Interviewer: The target is [ribosomal protein bS18]-alanine N-acetyltransferase from Sutterellaceae: MQFRSMVPTDLPTVAALSKAADPFGWTLRNFQDAIASGYLMTLVCDDVGAIVGYSVVMQVFDEAELLEIAVDPAYQGRGYGKALLAHTLELTKRRAALKMHLEVRVGNSRARAMYEKAGFVQVGLRKGYYPCDTGREDAVLMCLDRSAD

The starting minibinder is: KMERKVIYADSLDELERKVNEYLRGLGAEEVFNAEELPQEIEAEGKRVYIRVQEQPYGQGYKASLFIVELD

Structure prediction before any mutation:
């Protein structure tokens, strides 16, 4: 697998991947705004360069937020998500981030387990934050604190 | 050391009100305007860096405030 920066010509593919992974996920406009804001926009690709997943991070000094991370549903269960998270955490560590924050659907057991194994802990709950088919879903707020490392 | 505050709102107008209420509590005299992003505001020995994220599909807005002590 290969990692590279996201560029504007990638956005139609990334937006389609986002919709396939979550019908309430980020739109093309969200990705356009993120690039324009100078956020850390990373792609994970397979061995032939096909886009498999992405992450979006906003970092201000030693604090970072993982705004989005997703893997193409057809490529899930192959370690791409874990590798993308590890790469993203290392990238922000090299940029002197001490903390990484994120929000995740309470029912997204797979993502929550991945975050916990990487050292994220729950620090809060946001009731009704996410839309879902039956109304609203709570978000778990998680933080990875690396300031003691 | 930086402190982090997150403010959620259903509309941009509500976000501005909530963020400005918080900033006034820190002693800021400047007014946050969501149309001027990213934004920095000074407040009594602190600088506040503000990043606003519009959530998809009508999920609203999130403002992340990063509060840094000035030397």
């Amino acid at each position: 697998m290969q990692f590279r920066s996201m560029v504007p010509t990638d956005l139609p593919t990334v937006a389609a991947l986002s919709k396939a992974a979550d019908p309430f996920g980020w739109t093309l406009r969200n990705f356009q705004d993120a690039i324009a804001s100078g956020y850390l926009m990373t792609l994970v690709c397979d061995d032939v360069g096909a886009i498999v997943g992405y992450s979006v991070v906003m970092q201000v000094f030693d604090e970072a937020e993982l705004l989005e991370i997703a893997v193409d549903p057809a490529y899930q269960g192959r370690g791409y998500g874990k590798a993308l998270l590890a790469h993203t955490l290392e990238l922000t560590k090299r940029r002197a981030a001490l903390k990484m924050h994120l929000e995740v659907r309470v029912g997204n057991s797979r993502a929550r387990a991945m975050y916990e194994k990487a050292g994220f802990v729950q620090v809060g709950l946001r009731k009704g934050y996410y839309p879902c088919d039956t109304g609203r879903e709570d978000a778990v707020l998680m933080c990875l604190d690396r300031s003691a490392d | 050391k930086m402190e982090r505050k997150v403010i959620y709102a259903d509309s941009l107008d509500e976000l501005e009100r909530k963020v400005n209420e918080y900033l006034r509590g820190l002693g800021a005299e400047e007014v946050f305007n969501a149309e001027e992003l990213p934004q920095e505001i000074e407040a009594e020995g602190k600088r506040v860096y503000i990043r606003v994220q519009e959530q998809p599909y009508g999920q609203g807005y999130k403002a992340s405030l990063f509060i840094v002590e000035l030397d």

Designer: All the structures and binding effects we discuss are computed predictions, not measurements.

Interviewer: The first trial is Gly58Ala, at a binder loop glycine with no stable target contact. Does it gain or lose affinity?

Designer: It gains predicted affinity and becomes the current lead. Alanine rests against target Tyr129. The methyl group probably adds a little packing and may also steady the loop.

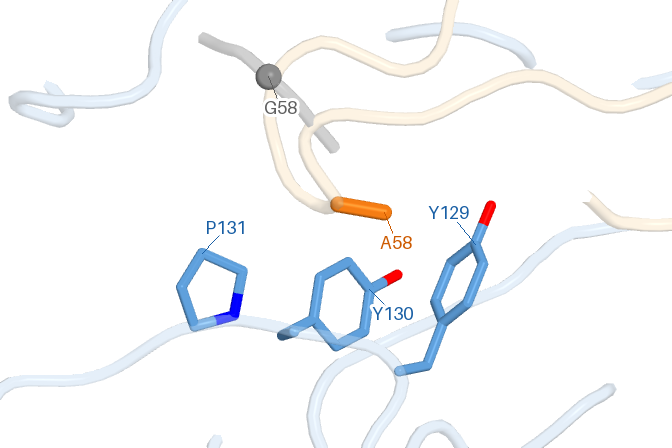
Gly58Ala near target Tyr129, Tyr130 and Pro131, with the old binder overlaid on the new pose (old side chain gray, new orange, target blue). Here and below, any dashes link polar atoms that lie close in one sampled model; the discussion ignores those that don't recur across predictions.

Interviewer: In Met2Ser+Arg4Leu, the methionine touches target Phe61 and Glu63, while the arginine pairs with target Glu65 and hydrogen-bonds to His101. Does the variant bind more tightly?

Designer: No, far less tightly in the prediction. Serine hydrogen-bonds to target Asp62, and leucine touches Glu65 and His101 without the polar bonds. Either lost packing or lost charge could be responsible.

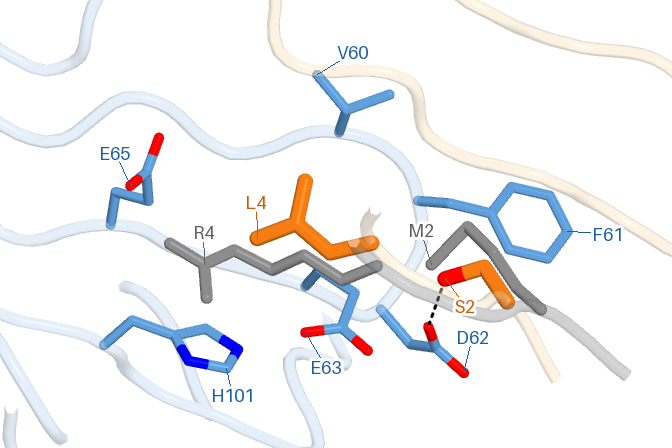
Met2Ser+Arg4Leu beside target Phe61, Asp62, Glu65 and His101.

Interviewer: Tyr8Ile+Arg51Trp replaces a tyrosine hydrogen-bonded to target Glu103 and an arginine lying on target Met58 and Val60. Is that a gain of affinity?

Designer: No, it reduces predicted affinity. Tryptophan keeps that packing and adds target Tyr39. Isoleucine retains contact with target Arg126 and Tyr129 but cannot bond to Glu103, which may contribute.

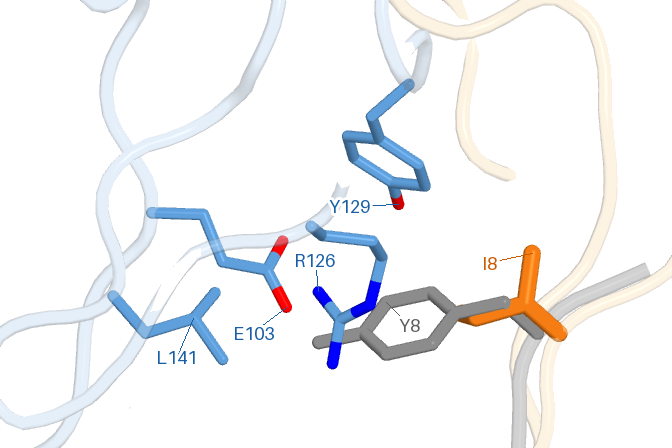
Tyr8Ile among target Glu103, Arg126 and Tyr129.

Interviewer: Lys62Arg changes a lysine that forms salt bridges with target Glu65 and Glu103. Is affinity gained or lost?

Designer: It is predicted to fall. Arginine makes both of the same bridges, so the contacts don't explain the loss.

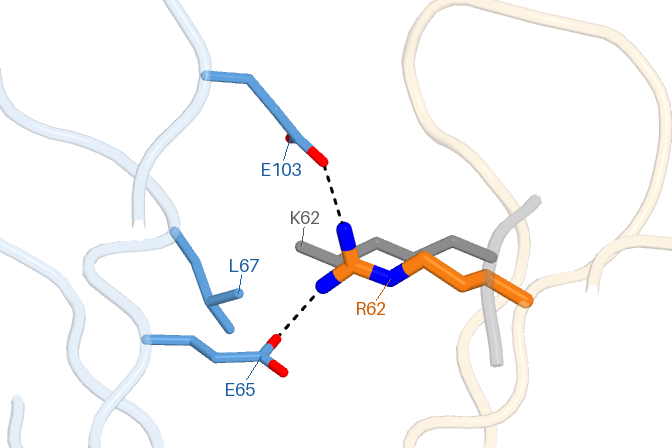
Lys62Arg with target Glu65, Leu67 and Glu103.

Interviewer: Tyr8Arg+Phe66Tyr alters the tyrosine contacting target Glu103, Arg126 and Tyr129, and a phenylalanine on target Met58, Val60 and Glu63. Is binding tighter?

Designer: No, modelled binding is much weaker. The new tyrosine hydrogen-bonds to target Glu65 but leaves Met58. The arginine sits close to target Arg126, where like charges may repel.

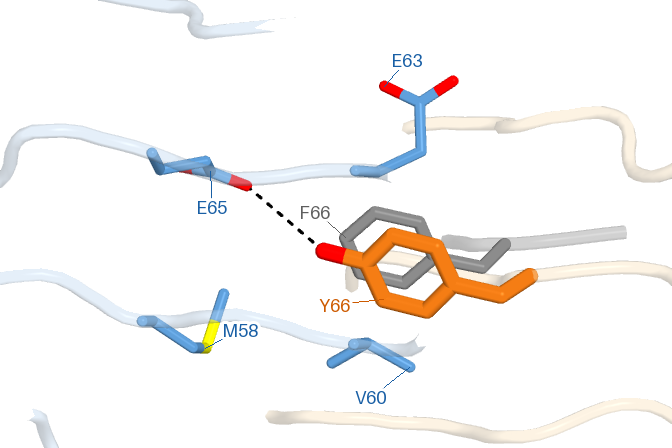
Phe66Tyr near target Met58, Val60, Glu63 and Glu65.

Interviewer: In Gln53Val+Lys62Tyr+Ser64Asn, the glutamine bonds to target Tyr39, the lysine to Glu65 and Glu103, and the serine to Glu65. Does affinity improve?

Designer: No, predicted affinity drops sharply. No reliable bound arrangement emerges, so I can't describe new contacts or single out a mutation.

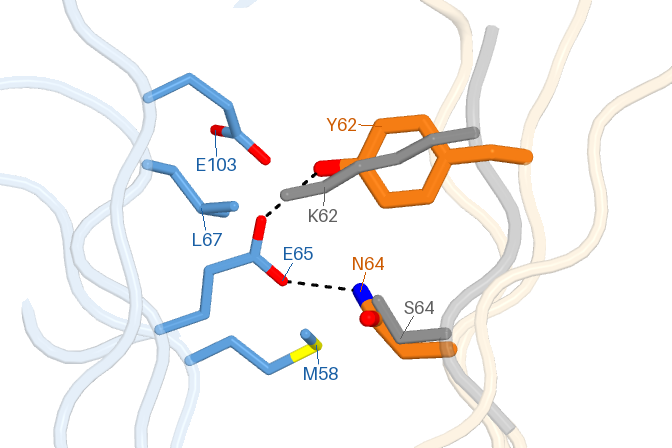
Lys62Tyr+Ser64Asn with target Met58, Glu65 and Glu103.

Interviewer: Arg4Asn+Arg51Tyr+Tyr57Ile replaces the arginines at target Glu65 and Met58, plus a loop tyrosine that bonds to target Glu68 amid Asp22, Phe24, Trp26 and Tyr130. Gain or loss?

Designer: A large computed loss. Binder Tyr51 preserves the packing, but asparagine hardly reaches the target, and isoleucine keeps only target Phe24 and Tyr130. Losing the bonds to both glutamates plausibly hurts.

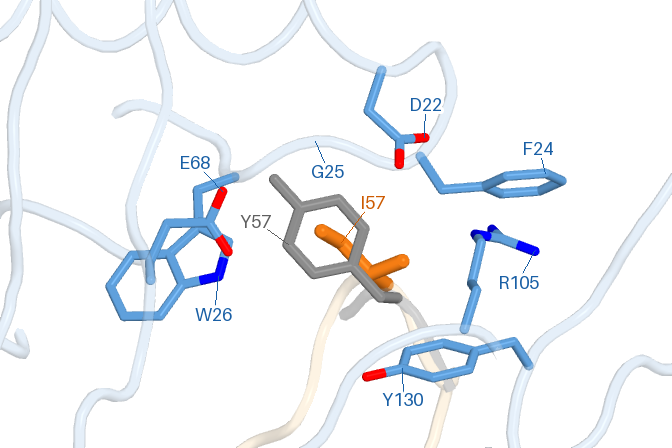
Tyr57Ile among target Asp22, Phe24, Glu68 and Tyr130.

Interviewer: Tyr57Lys+Ser64Ala changes that same tyrosine at target Glu68 and the serine bonded to target Glu65. Does it bind more tightly than the current lead?

Designer: Yes, it is predicted to, and both mutations join Gly58Ala in the current lead. Lysine forms salt bridges with target Asp22 and Glu68 while lying against Phe24 and Tyr130. Alanine only grazes the target. A positive charge in that acidic pocket is the likely benefit, though neither mutation is tested alone.

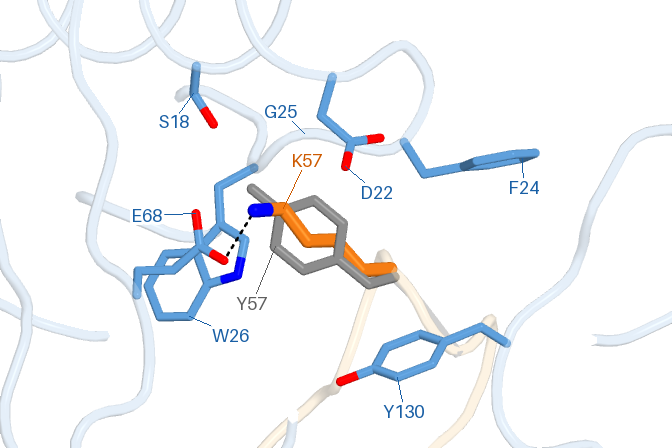
Tyr57Lys among target Asp22, Phe24, Glu68 and Tyr130.

Interviewer: Gln59Lys+Lys62Arg changes a glutamine on target Phe24 and Pro131, and the lysine bridging target Glu65 and Glu103. Is this a gain?

Designer: No, expected affinity declines. Both replacements keep the same partners, leaving no clear cause in the contacts, although Lys62Arg also loses on its own.

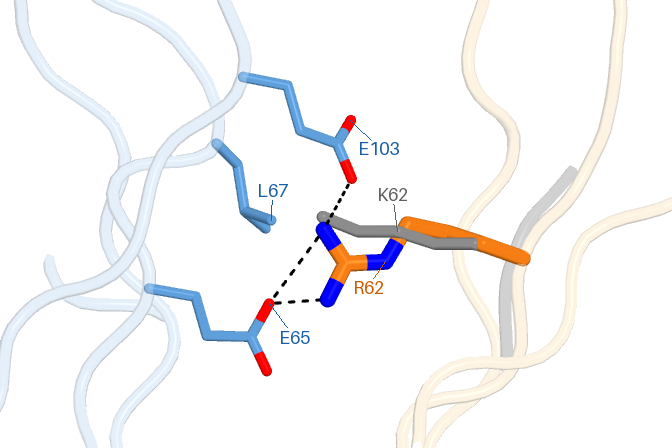
Lys62Arg beside target Glu65, Leu67 and Glu103.

Interviewer: Arg51Glu+Lys57Met replaces the arginine on target Met58 and Val60 and the lysine paired with target Asp22 and Glu68. Does affinity rise or fall?

Designer: It falls steeply in the prediction. Much of the packing survives, but methionine cannot form the salt bridges. Removing two positive charges and adding a negative one probably suits this acidic surface poorly.

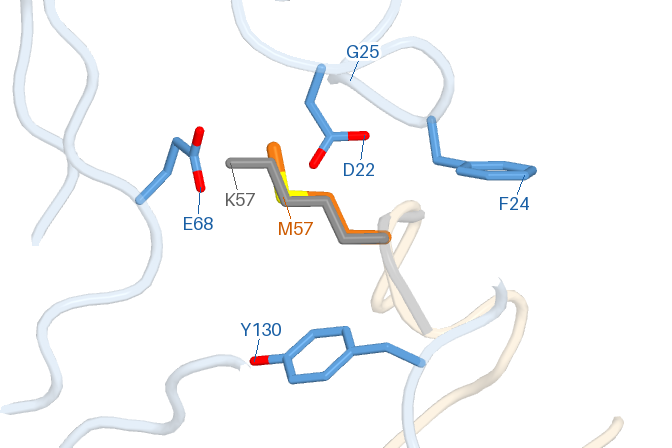
Lys57Met near target Asp22, Glu68 and Tyr130.

Interviewer: In Gln55Met+Pro56Ile+Lys62Tyr, the glutamine bonds to target Tyr129, the proline touches Trp26, and the lysine bridges Glu65 and Glu103. Is binding tighter?

Designer: No, it is modelled as far weaker. Methionine touches target Tyr129 without a hydrogen bond, isoleucine meets Trp26 and Asn30, and tyrosine makes little contact. Lost polar bonds or a loop loosened without proline could contribute.

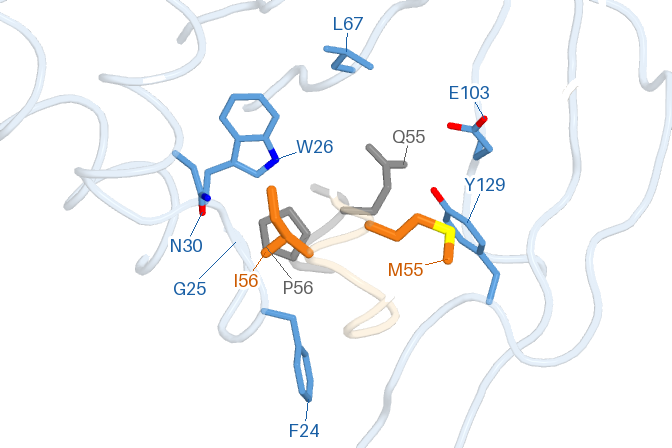
Gln55Met+Pro56Ile with target Trp26, Asn30 and Tyr129.

Interviewer: Lys62Asn changes only that lysine between target Glu65 and Glu103. Is it a gain-of-affinity mutation?

Designer: No, predicted affinity is about unchanged, and the current lead stays. Asparagine merely brushes target Glu103 and Tyr129. That suggests these salt bridges bring little net benefit, perhaps because pairing charges means stripping water from them.

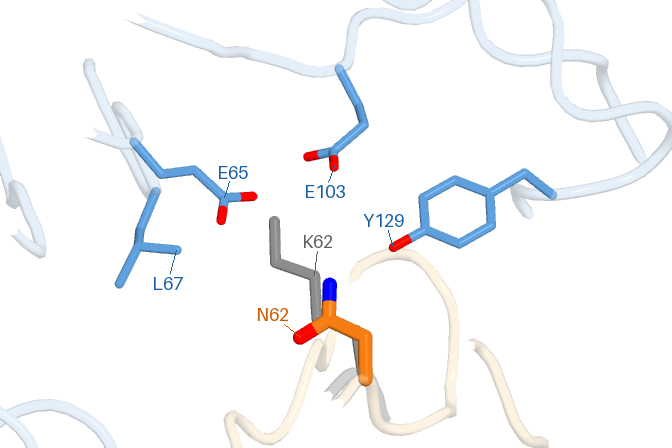
Lys62Asn near target Glu65, Glu103 and Tyr129.

Interviewer: Arg4Val+Arg51Lys replaces the arginine bonded to target Glu65 and His101 and the one on target Met58 and Val60. Does it gain or lose?

Designer: It loses a great deal of computed affinity. Lysine maintains the packing, while valine reaches only target Glu63. I suspect the missing bonds from binder Arg4, but the pair doesn't isolate that.

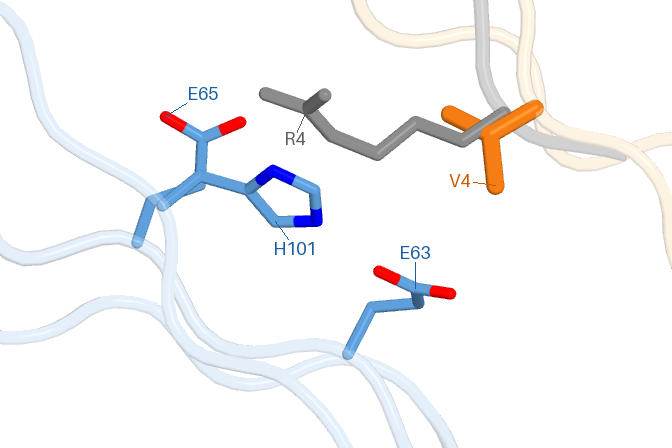
Arg4Val beside target Glu63, Glu65 and His101.

Interviewer: In Gln59Tyr+Lys62Gln+Val68Met, the glutamine touches target Phe24 and Pro131, the lysine bridges Glu65 and Glu103, and the valine meets Phe61. Does it bind more tightly?

Designer: No, less tightly by prediction. Tyrosine keeps only target Pro131, glutamine hydrogen-bonds to Glu65, and methionine stays on Phe61. Several modest losses may add up.

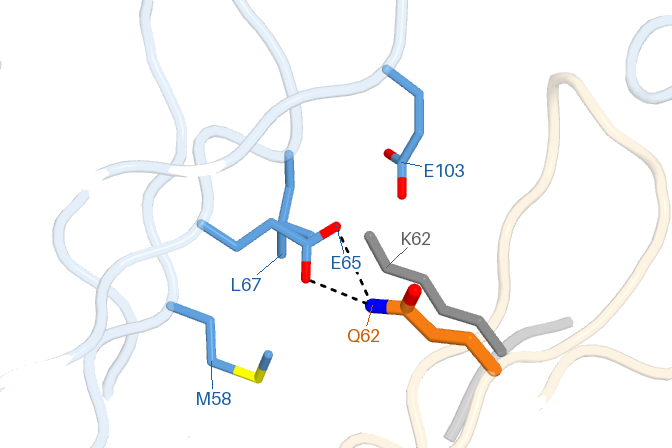
Lys62Gln with target Met58, Glu65 and Glu103.

Interviewer: Glu54Met+Lys57Glu+Gln59Leu changes a glutamate bonded to target Asn30, the lysine at Asp22 and Glu68, and the glutamine on Phe24 and Pro131. Does affinity improve?

Designer: No, modelled affinity is greatly reduced. Methionine finds target Trp26, Asp33 and Tyr39, and leucine finds Tyr129 and Tyr130. Binder Glu57 holds no lasting contact, probably because the acidic pocket repels it.

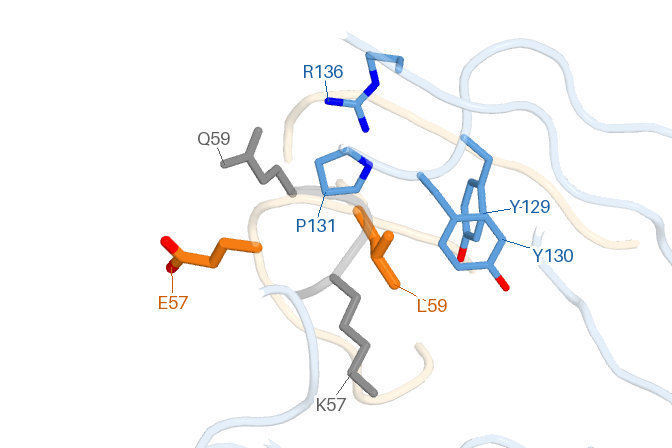
Lys57Glu+Gln59Leu near target Tyr129, Tyr130, Pro131 and Arg136, with the old binder overlaid on the new pose.

Interviewer: Glu54Arg+Phe66Ile replaces that glutamate at target Asn30 and the phenylalanine on target Val60, Phe61 and Glu63. Is affinity gained or lost?

Designer: The predicted loss is large. Arginine scarcely touches target Asn30, while isoleucine keeps the ring's neighbours. The missing hydrogen bond or the smaller hydrophobic surface might be responsible.

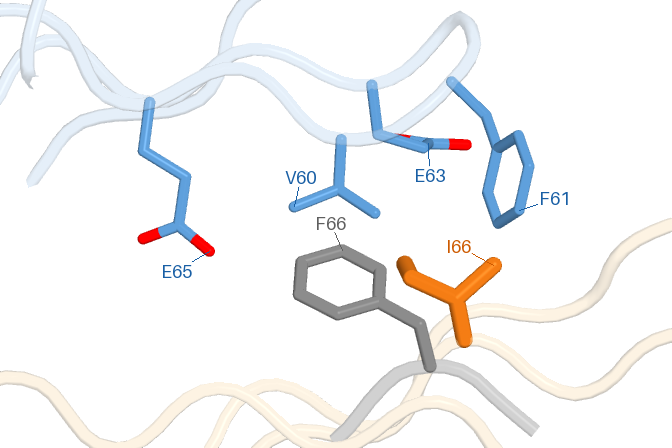
Phe66Ile against target Val60, Phe61 and Glu63.

Interviewer: Arg4Ala+Arg51Phe removes the arginine at target Glu65 and His101 and the one across target Met58 and Val60. Is binding tighter?

Designer: No, it is expected to be much weaker. Alanine just skims target Glu63, and phenylalanine keeps only Val60. Both positions give up contacts, so either could matter.

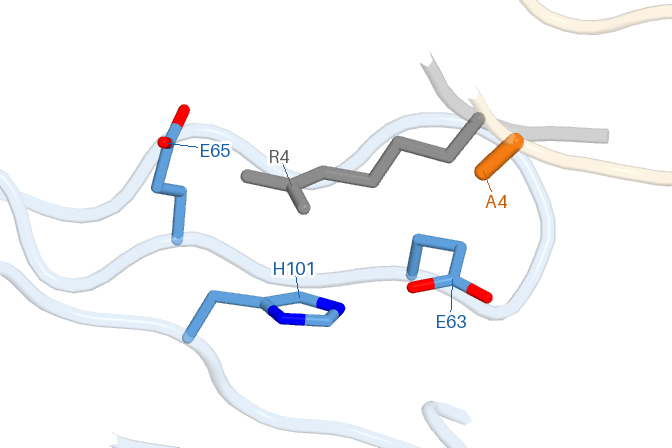
Arg4Ala near target Glu63, Glu65 and His101.

Interviewer: Lys57Asn changes only the lysine paired with target Asp22 and Glu68. Is that a gain?

Designer: No, it sharply reduces predicted affinity. Asparagine hydrogen-bonds to target Glu68 and makes a backbone bond with Phe24, but both salt bridges disappear. This single mutation suggests that the pocket needs lysine's charge and reach.

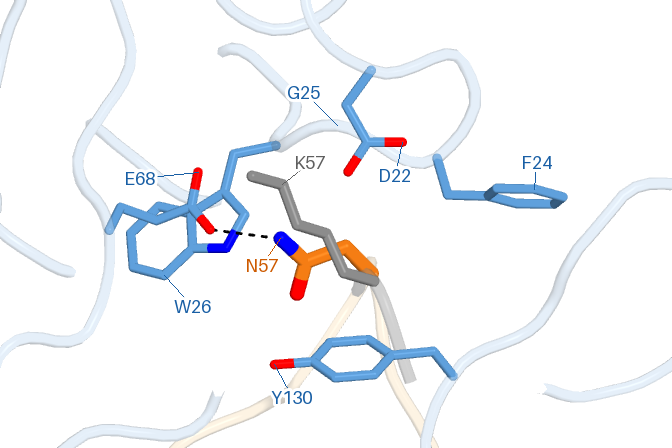
Lys57Asn among target Asp22, Phe24, Glu68 and Tyr130.

Interviewer: In Pro38Val+Arg51His+Lys62Arg, the proline has no regular contact, the arginine lies on target Met58 and Val60, and the lysine bridges Glu65 and Glu103. Gain or loss?

Designer: It gains predicted affinity and becomes the current lead. Valine touches target Ser37, and neighbouring binder Leu37 meets target Asp33. Histidine keeps the packing and hydrogen-bonds to target Tyr39, while arginine retains both bridges. Since Lys62Arg alone weakens an earlier lead in the predictions, the benefit probably comes from one or both of the other mutations.

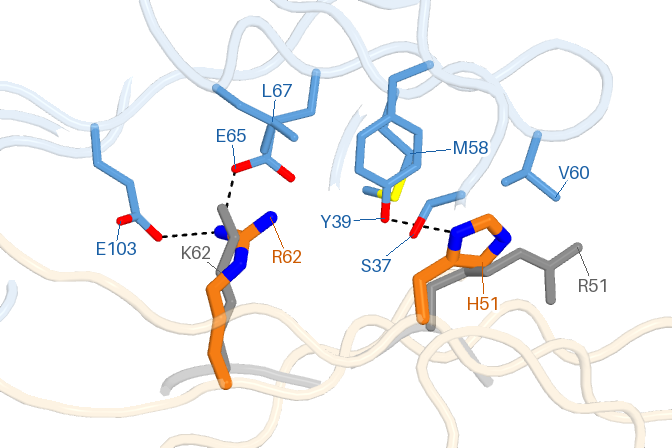
Arg51His+Lys62Arg with target Tyr39, Met58, Val60, Glu65 and Glu103.

Interviewer: Which design is best overall?

Designer: That one, carrying Pro38Val+Arg51His+Tyr57Lys+Gly58Ala+Lys62Arg+Ser64Ala. It is predicted to bind far better than the start, with a confidently modelled interface: KMERKVIYADSLDELERKVNEYLRGLGAEEVFNAEELVQEIEAEGKRVYIHVQEQPKAQGYRAALFIVELD

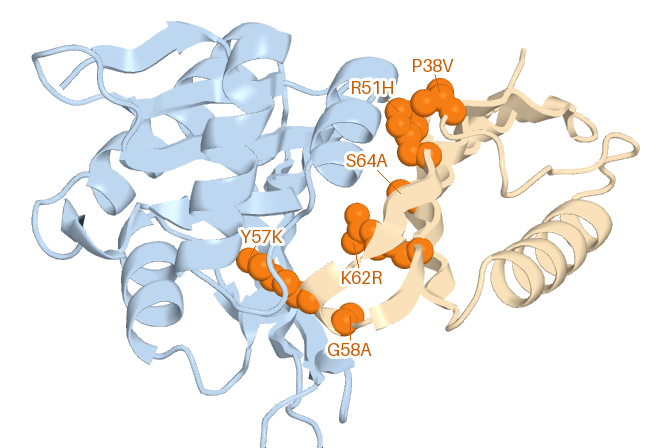
The final complex, with the target pale blue, the binder pale orange and side chains that differ from the start as orange spheres.

Interviewer: What does this target want from a binder?

Designer: The predictions favor well-placed positive charge. The clearest case is binder Lys57, reaching target Asp22 and Glu68. Binder Arg4 at target Glu65 also looks valuable, since every variant replacing it fares far worse, though always alongside other mutations. Charge seems less important at binder position 62, where asparagine does about as well as lysine.

They also favor close packing: a small alanine at binder position 58 against target Tyr129, and binder Phe66 and His51 over the hydrophobic patch of target Met58 and Val60. Binder Tyr8 supplies a ring and a hydrogen bond to target Glu103, and binder Val38 extends the interface to target Ser37. Of these, only the alanine's effect is isolated.

They argue against neutral or acidic replacements for binder Lys57, short uncharged residues at position 4, and probably a positive charge beside target Arg126.